Student: The target is an archaeal Archease domain-containing protein, with this sequence: MKPFRKYLEEHTADILFQAQAETLGELFEQCALAVEESQVELDGIKPKKKTLITGENKNLDYLLFDFLEDLLVYKDSEQLLFSKFEVDVQEKDGVYSLSCNAYGEKLNPKKHEQKVDVKAITMHLFEVKKEGKLWKAQVLIDI

The starting minibinder is: GEAEEIFERIKRRAEILKKSNSEKALAWLERNRRNFRRYFRENGDEEELEEFERLFEEFLELR

The predicted pose of the binder on its target:
Amino acid sequence: MKPFRKYLEEHTADILFQAQAETLGELFEQCALAVEESQVELDGIKPKKKTLITGENKNLDYLLFDFLEDLLVYKDSEQLLFSKFEVDVQEKDGVYSLSCNAYGEKLNPKKHEQKVDVKAITMHLFEVKKEGKLWKAQVLIDI
Amino acid sequence: GEAEEIFERIKRRAEILKKSNSEKALAWLERNRRNFRRYFRENGDEEELEEFERLFEEFLELR
Repeated sequence: MKPFRKYLEEHTADILFQAQAETLGELFEQCALAVEESQVELDGIKPKKKTLITGENKNLDYLLFDFLEDLLVYKDSEQLLFSKFEVDVQEKDGVYSLSCNAYGEKLNPKKHEQKVDVKAITMHLFEVKKEGKLWKAQVLIDI
Repeated sequence: GEAEEIFERIKRRAEILKKSNSEKALAWLERNRRNFRRYFRENGDEEELEEFERLFEEFLELR
């Protein structure tokens, strides 16, 4: 089954999205894309600059939360937005580790089509779980 | 504990933001404080909530 993401209309004041994939890496990639594409038209963001993002946590929900928060920090501190992600997530001895190659470029308001500013990732309604063979995530973001 | 680890990650990100945009750094701290206050409260994690708020209060007082 191919990984995917979708947005839920019942949360019109914020963006609530769900993602699903066969691997945690693919799941994290879909979540990252959902956050970035909420902020900018991704077709216009060229995957020029490679940025390494890493993380480690015993709690899988916190691992995803921190990963998505790091994207916002890159946007706010360096005006850097990503359009492509290569994420690997592994578990060893009860600790999850993430390694991500994120590809993008610095935001240029004259060139890029901006949408909304994502102000925060929230833990409200936040969930990462495995159902059968599929990994699923739900994330609420503040705009 | 869990609260201390979460707080340290919030603080680290706030310091990064402060270097480039101090107004956003303060807003970031407030949003994350509110987000995790709600999270611990909803989960019934009273000890974690108390520790989280204590760490935040000490941090803001030393600012």

Tutor: All structures and binding outcomes here are predictions from modeled complexes, not measurements.

Student: Binder Phe36, in helix 2, packs against target Phe65 and Met123. What would you expect from swapping phenylalanine 36 to tryptophan?

Tutor: Probably stronger binding, so this becomes the baseline. Trp36 keeps both contacts and reaches target Tyr62, while binder Arg31 gains a salt bridge to target Asp142. The larger ring likely covers this hydrophobic patch more fully.

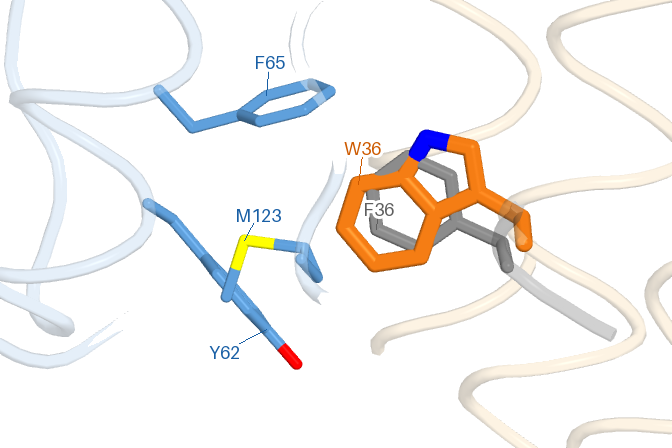
Phenylalanine 36 to tryptophan beside target Tyr62, Phe65 and Met123, with the old side chain gray, the new one orange and the target blue. These views use one predicted model apiece and draw its polar contacts as dashes; only those that persist from model to model count as bonds in the text.

Student: Next door, Asn35 hydrogen-bonds to target Asp142. Is binding better or worse with asparagine 35 to aspartate?

Tutor: Worse, the model predicts, so we keep asparagine. The hydrogen bond gives way to two neighboring negative charges, which presumably repel.

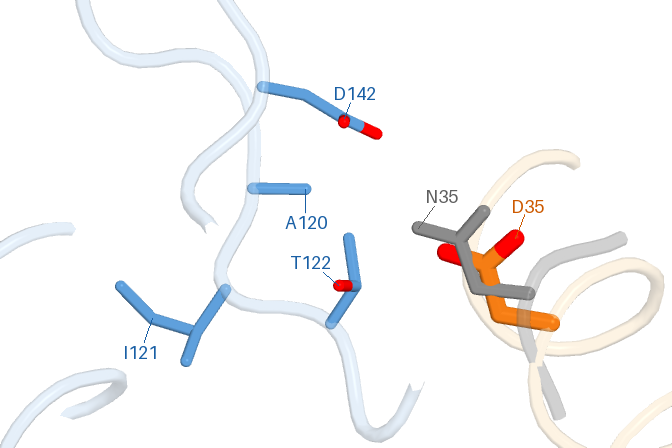
Asparagine 35 to aspartate, with target Ala120, Ile121, Thr122 and Asp142.

Student: Asn43, late in helix 2, has no lasting target contact. Would asparagine 43 to glutamine be an upgrade?

Tutor: More of a predicted wash, so the baseline stands. Glutamine makes no lasting contact either, and binder Tyr39 loses its hydrogen bond to target Tyr62 at little apparent cost.

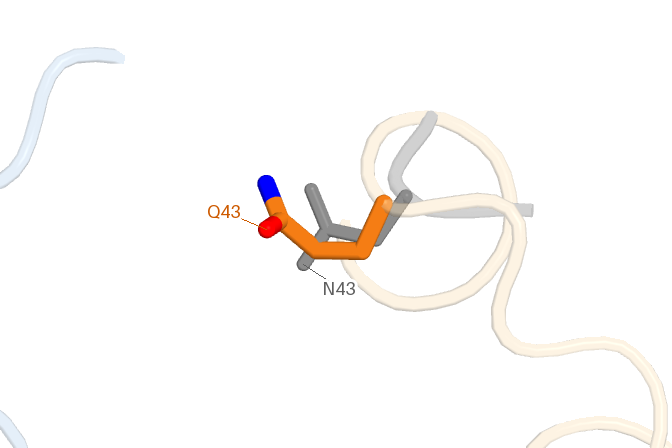
Asparagine 43 to glutamine, with no target residue near enough to draw.

Student: Besides its salt bridge, Arg31 in helix 2 rests against target Lys119 and Ala120. Does arginine 31 to histidine gain or lose affinity?

Tutor: Neither; computed affinity is about level, and arginine stays. Histidine keeps the packing without the bridge, suggesting the bridge adds little.

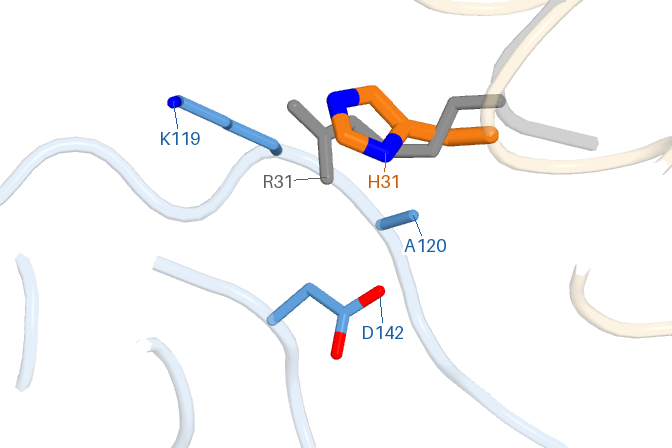
Arginine 31 to histidine, with target Lys119, Ala120 and Asp142.

Student: Glu2 in helix 1 packs and hydrogen-bonds with target Tyr62, and Glu42 in helix 2 hydrogen-bonds to target His124. What do glutamate 2 to aspartate and glutamate 42 to glycine do together?

Tutor: Probably nothing to binding, so neither is kept. Asp2 preserves both contacts, while Gly42 gives up a bond that may be dispensable.

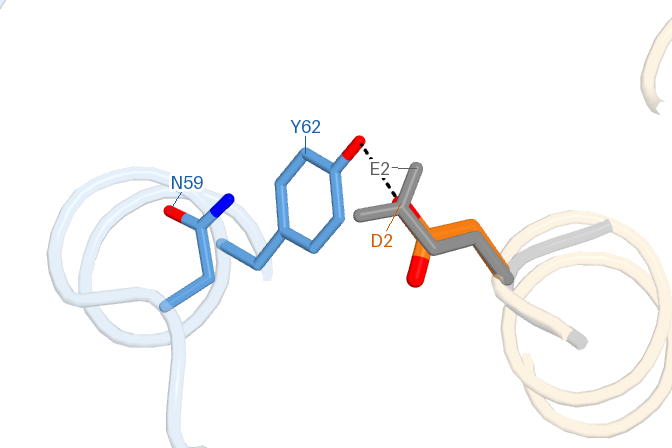
Glutamate 2 to aspartate, with target Asn59 and Tyr62.

Student: In helix 1, Arg9 forms a salt bridge with target Asp66. Arg13 bridges to target Asp66, Glu69 and Asp70 and packs on Val73. How about arginine 9 to leucine with arginine 13 to glutamine?

Tutor: Predicted binding is far worse, and both are dropped. Leu9 merely packs against target Asp66, and Gln13 hydrogen-bonds to Asp66 and Asp70. Binder Arg12 picks up a bridge to Asp66, but that apparently cannot replace two positive charges facing an acidic patch.

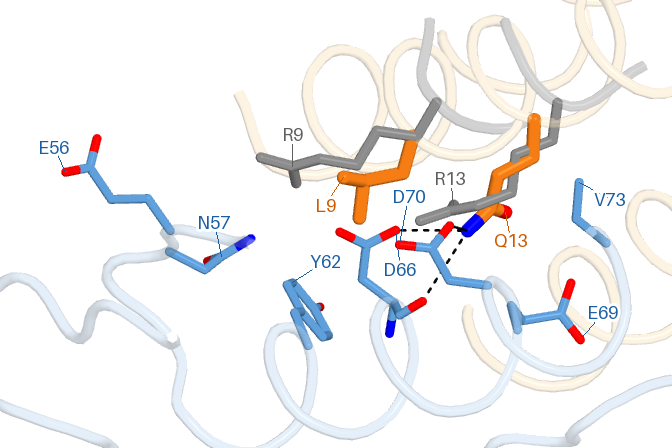
Arginine 9 to leucine and arginine 13 to glutamine, with target residues including Asp66, Glu69 and Asp70.

Student: Also in helix 1, Ile6 touches target Tyr62, and Leu17 lies against target Val73, Asp76 and Ser77. Suppose we swap isoleucine 6 to tyrosine and leucine 17 to tyrosine?

Tutor: A large predicted downgrade, which we discard. The model cannot place this binder reliably. The rings may be too bulky, though neither can be blamed individually.

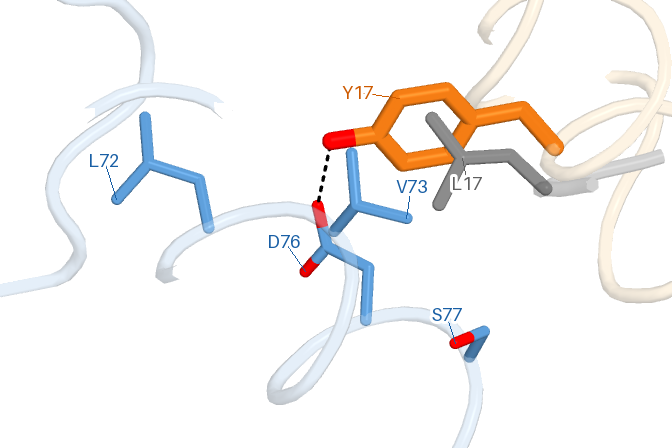
Leucine 17 to tyrosine, with target Leu72, Val73, Asp76 and Ser77.

Student: Back to Asn35 and its bond to target Asp142. What happens to affinity with asparagine 35 to leucine?

Tutor: It is predicted to fall, so asparagine remains. Leucine packs against target Thr122 but cannot make the hydrogen bond, and binder Ile6 and Tyr39 lose contacts with target Tyr62. A polar group seems preferable here.

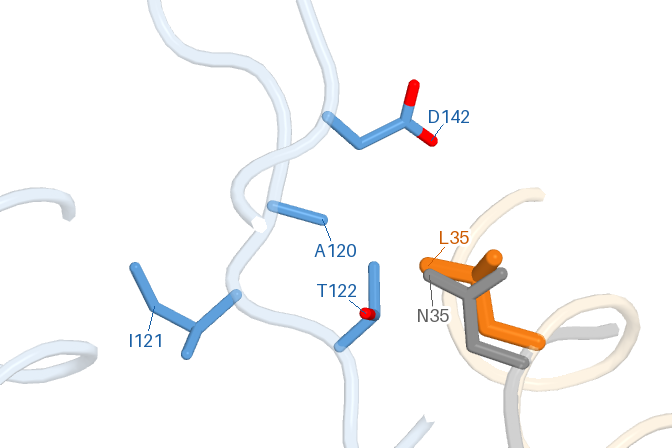
Asparagine 35 to leucine, with target Ala120, Ile121, Thr122 and Asp142.

Student: Ile16 in helix 1 touches target Val73. Lys24 in helix 2 forms a salt bridge with target Asp76, close to the like charge of Lys75. What would isoleucine 16 to histidine with lysine 24 to phenylalanine do?

Tutor: Probably weaken binding greatly, so the baseline holds. No trustworthy pose emerges, leaving no contacts to explain it. Losing an aliphatic contact and a salt bridge together may be too much.

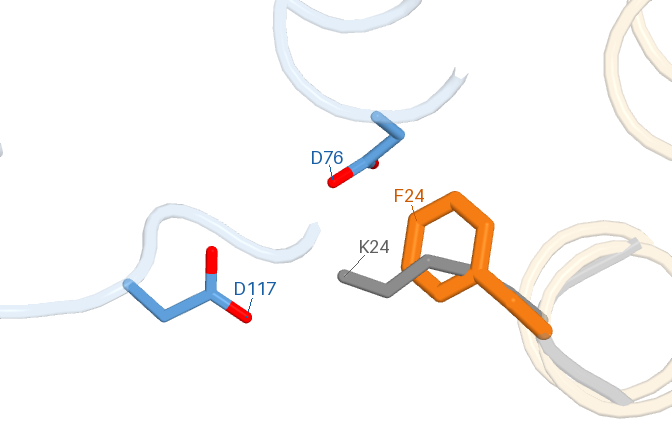
Lysine 24 to phenylalanine, overlaid on the earlier design's pose, with target Asp76 and Asp117.

Student: Ser20 in helix 1 touches target Ser77, Arg31 still contacts target Lys119, Ala120 and Asp142, and Tyr39 in helix 2 meets target Tyr62 and Met123. How do serine 20 to alanine, arginine 31 to histidine and tyrosine 39 to histidine fare together?

Tutor: Better, most likely, and all three enter the baseline. Ala20 still touches target Ser77, His31 packs only on Ala120, and His39 keeps the hydrogen bond to Tyr62 and the packing on Met123. Binder Asn35 lets go of target Asp142. These contacts don't explain the gain, and no single swap can be credited.

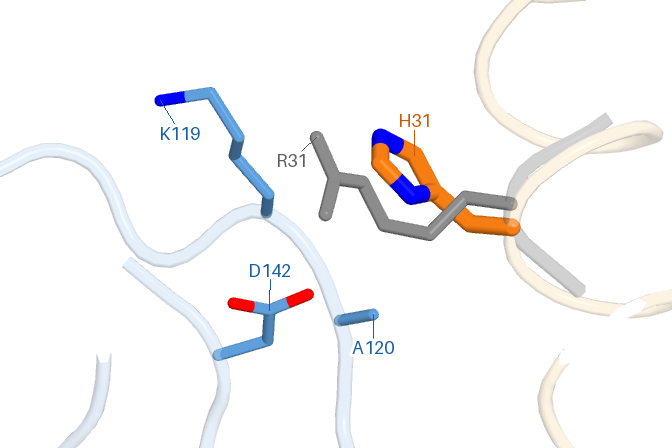
Arginine 31 to histidine, with target Lys119, Ala120 and Asp142.

Student: Arg9 bridges to target Asp66 and bonds to the backbone of Glu56, while Glu42 bonds to target His124. Is arginine 9 to tyrosine with glutamate 42 to aspartate an upgrade?

Tutor: No, a predicted downgrade, so neither stays. Both new side chains only graze those partners. Since glycine at 42 seemed tolerable earlier, losing Arg9 is the likelier cause.

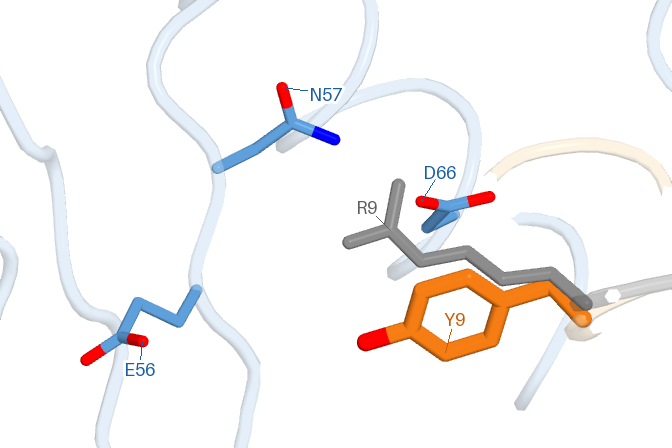
Arginine 9 to tyrosine, with target Glu56, Asn57 and Asp66.

Student: Ile16 and Leu17 both pack on target Val73, and Asn32 in helix 2 brushes target Phe65 and Glu69. What about isoleucine 16 to asparagine, leucine 17 to glutamate and asparagine 32 to lysine?

Tutor: Computed affinity drops sharply, and the baseline is unchanged. The binding pose becomes uncertain. Plausibly, polar groups suit target Val73 poorly and Glu17 repels target Asp76.

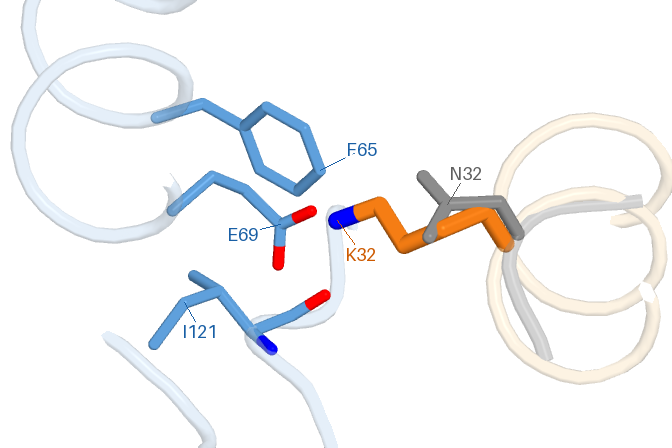
Asparagine 32 to lysine, overlaid on the earlier design's pose, with target Phe65, Glu69 and Ile121.

Student: Arg13 now bridges to target Asp66 and Asp70, and Leu17 touches target Val73, Asp76 and Ser77. What do you expect from arginine 13 to tyrosine with leucine 17 to histidine?

Tutor: Probably much weaker binding, so we leave both out. Tyr13 hydrogen-bonds to target Asp70 and packs on Val73 but forms no salt bridges, and both His17 and Ala20 lose touch with target Ser77. Binder Arg9 gains a bridge to target Glu69, apparently too little to compensate.

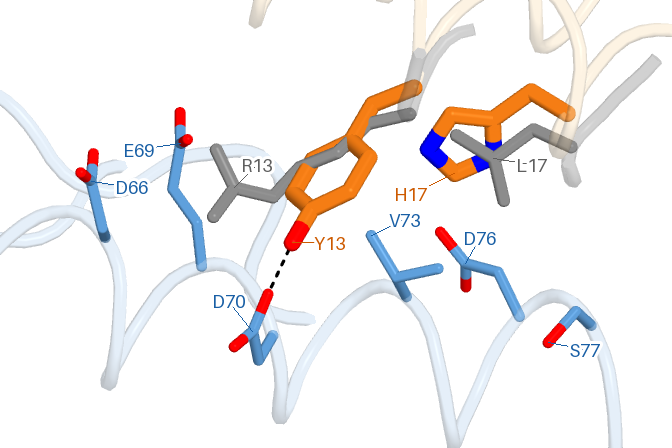
Arginine 13 to tyrosine and leucine 17 to histidine, with target Asp66, Glu69, Asp70, Val73, Asp76 and Ser77.

Student: Arg13 also packs against target Glu69, as does Trp28 from helix 2. Is binding better or worse with arginine 13 to lysine and tryptophan 28 to phenylalanine?

Tutor: Better, by prediction, making this the baseline. Lys13 bridges to target Asp66, Glu69 and Asp70, and Phe28 retains the packing on Glu69. A charge shared among three acids may help, but the swaps' effects cannot be separated.

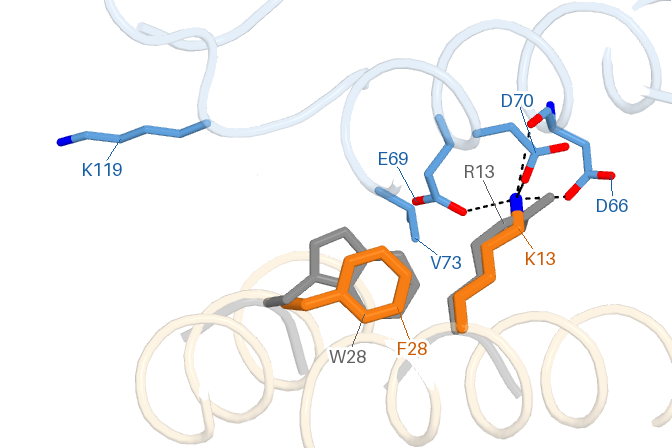
Arginine 13 to lysine and tryptophan 28 to phenylalanine, with target Asp66, Glu69, Asp70, Val73 and Lys119.

Student: Ala27 in helix 2 has no persistent target contact. Would alanine 27 to arginine be an upgrade?

Tutor: A wash in the model, so alanine stays. Arginine finds no partner either, which likely explains it, though binder Lys24 is no longer close to target Lys75.

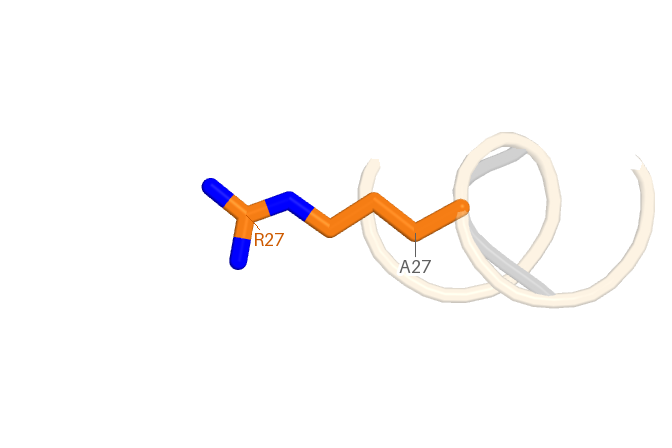
Alanine 27 to arginine, with no target residue near enough to draw.

Student: Asn35 now packs on target Phe65, Thr122 and Met123 and bonds to the Met123 backbone. Does asparagine 35 to aspartate gain or lose affinity here?

Tutor: Neither, as computed, and it is not kept. Asp35 retains all but the Phe65 contact. Binder His31 gains a bond to the target's Ile121 backbone, while binder Glu2 and Leu17 lose contacts. Target Asp142 is no longer a close neighbor, which may be why the earlier penalty disappears.

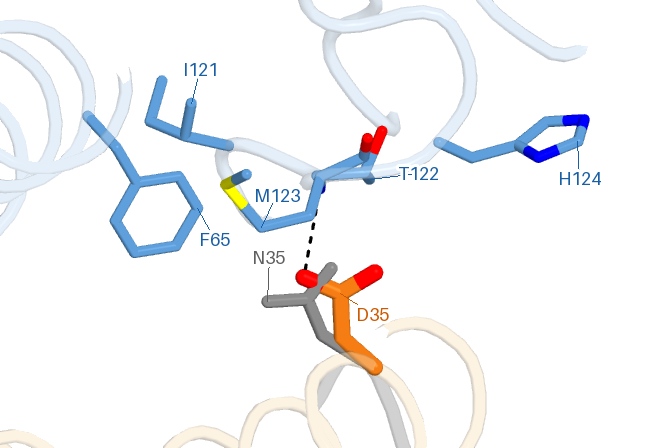
Asparagine 35 to aspartate, with target Phe65, Ile121, Thr122, Met123 and His124.

Student: Neither Ala27 nor the tail residue Arg63 holds on to the target. What if alanine 27 to arginine and arginine 63 to glutamine join asparagine 35 to aspartate?

Tutor: Probably no change in binding, so the baseline stands. Asp35 behaves as before, and the other two presumably matter little because they engage nothing on the target.

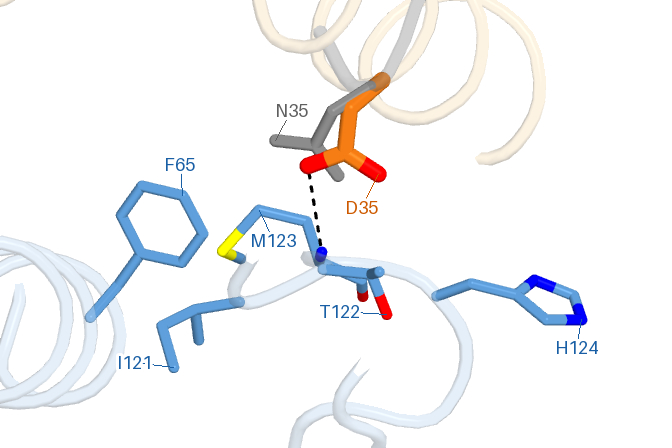
Asparagine 35 to aspartate in this combination, with target Phe65 and Ile121 through His124.

Student: Glu53 in helix 3 also lacks a regular partner. How does glutamate 53 to aspartate fare with asparagine 35 to aspartate and arginine 63 to glutamine?

Tutor: Most likely neither better nor worse, and none is adopted. Asp35 again holds the target's Met123 backbone, while Asp53 and Gln63 seem to lie outside the interface.

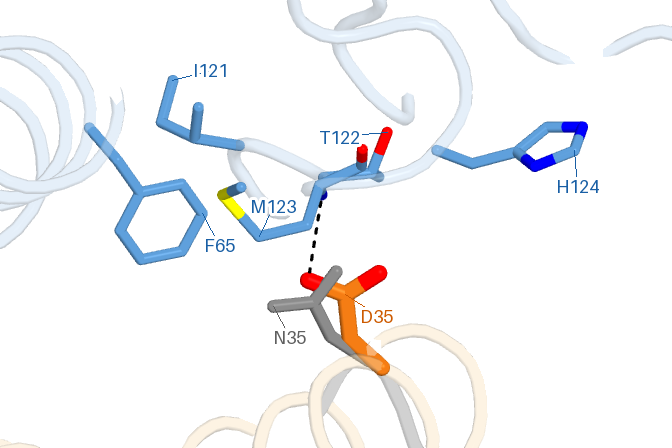
Asparagine 35 to aspartate in this variant, with target Phe65 and Ile121 through His124.

Student: Which design comes out best overall?

Tutor: The one carrying Lys13, Ala20, Phe28, His31, Trp36 and His39. It has a confidently modeled interface and is predicted to bind far better than the start: GEAEEIFERIKRKAEILKKANSEKALAFLEHNRRNWRRHFRENGDEEELEEFERLFEEFLELR

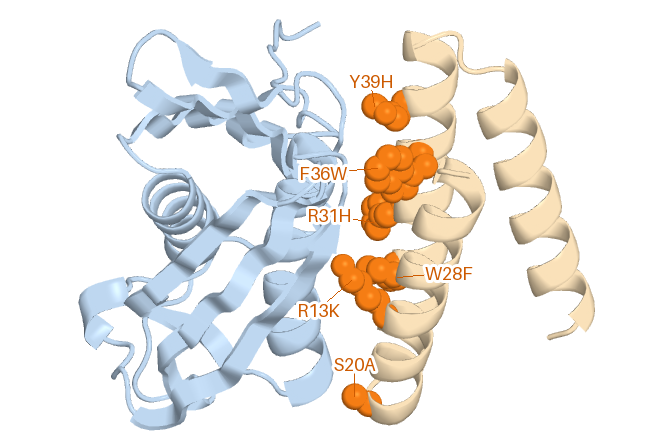
The whole final complex, with the target pale blue, the binder pale orange and side chains that differ from the start as orange spheres.

Student: So what does this target want from a binder?

Tutor: The predictions favor positive side chains on helix 1, arginine at 9 and lysine at 13, toward the target's acidic Asp66, Glu69 and Asp70. They favor aliphatic residues at 16 and 17 over target Val73, with Lys24 paired to target Asp76, though these positions only ever change in combination.

On helix 2, the clearest preference is tryptophan at 36, against target Tyr62, Phe65 and Met123. Nearby, the models favor a small polar residue at 35 and accommodate histidine at 39, bonded to target Tyr62. Positions 27, 43, 53 and 63 offer little with the swaps tried.

The predictions argue against removing the positive charges at 9 and 13, putting rings or polar groups at 16 and 17, and placing an acid at 35 when it sits beside target Asp142.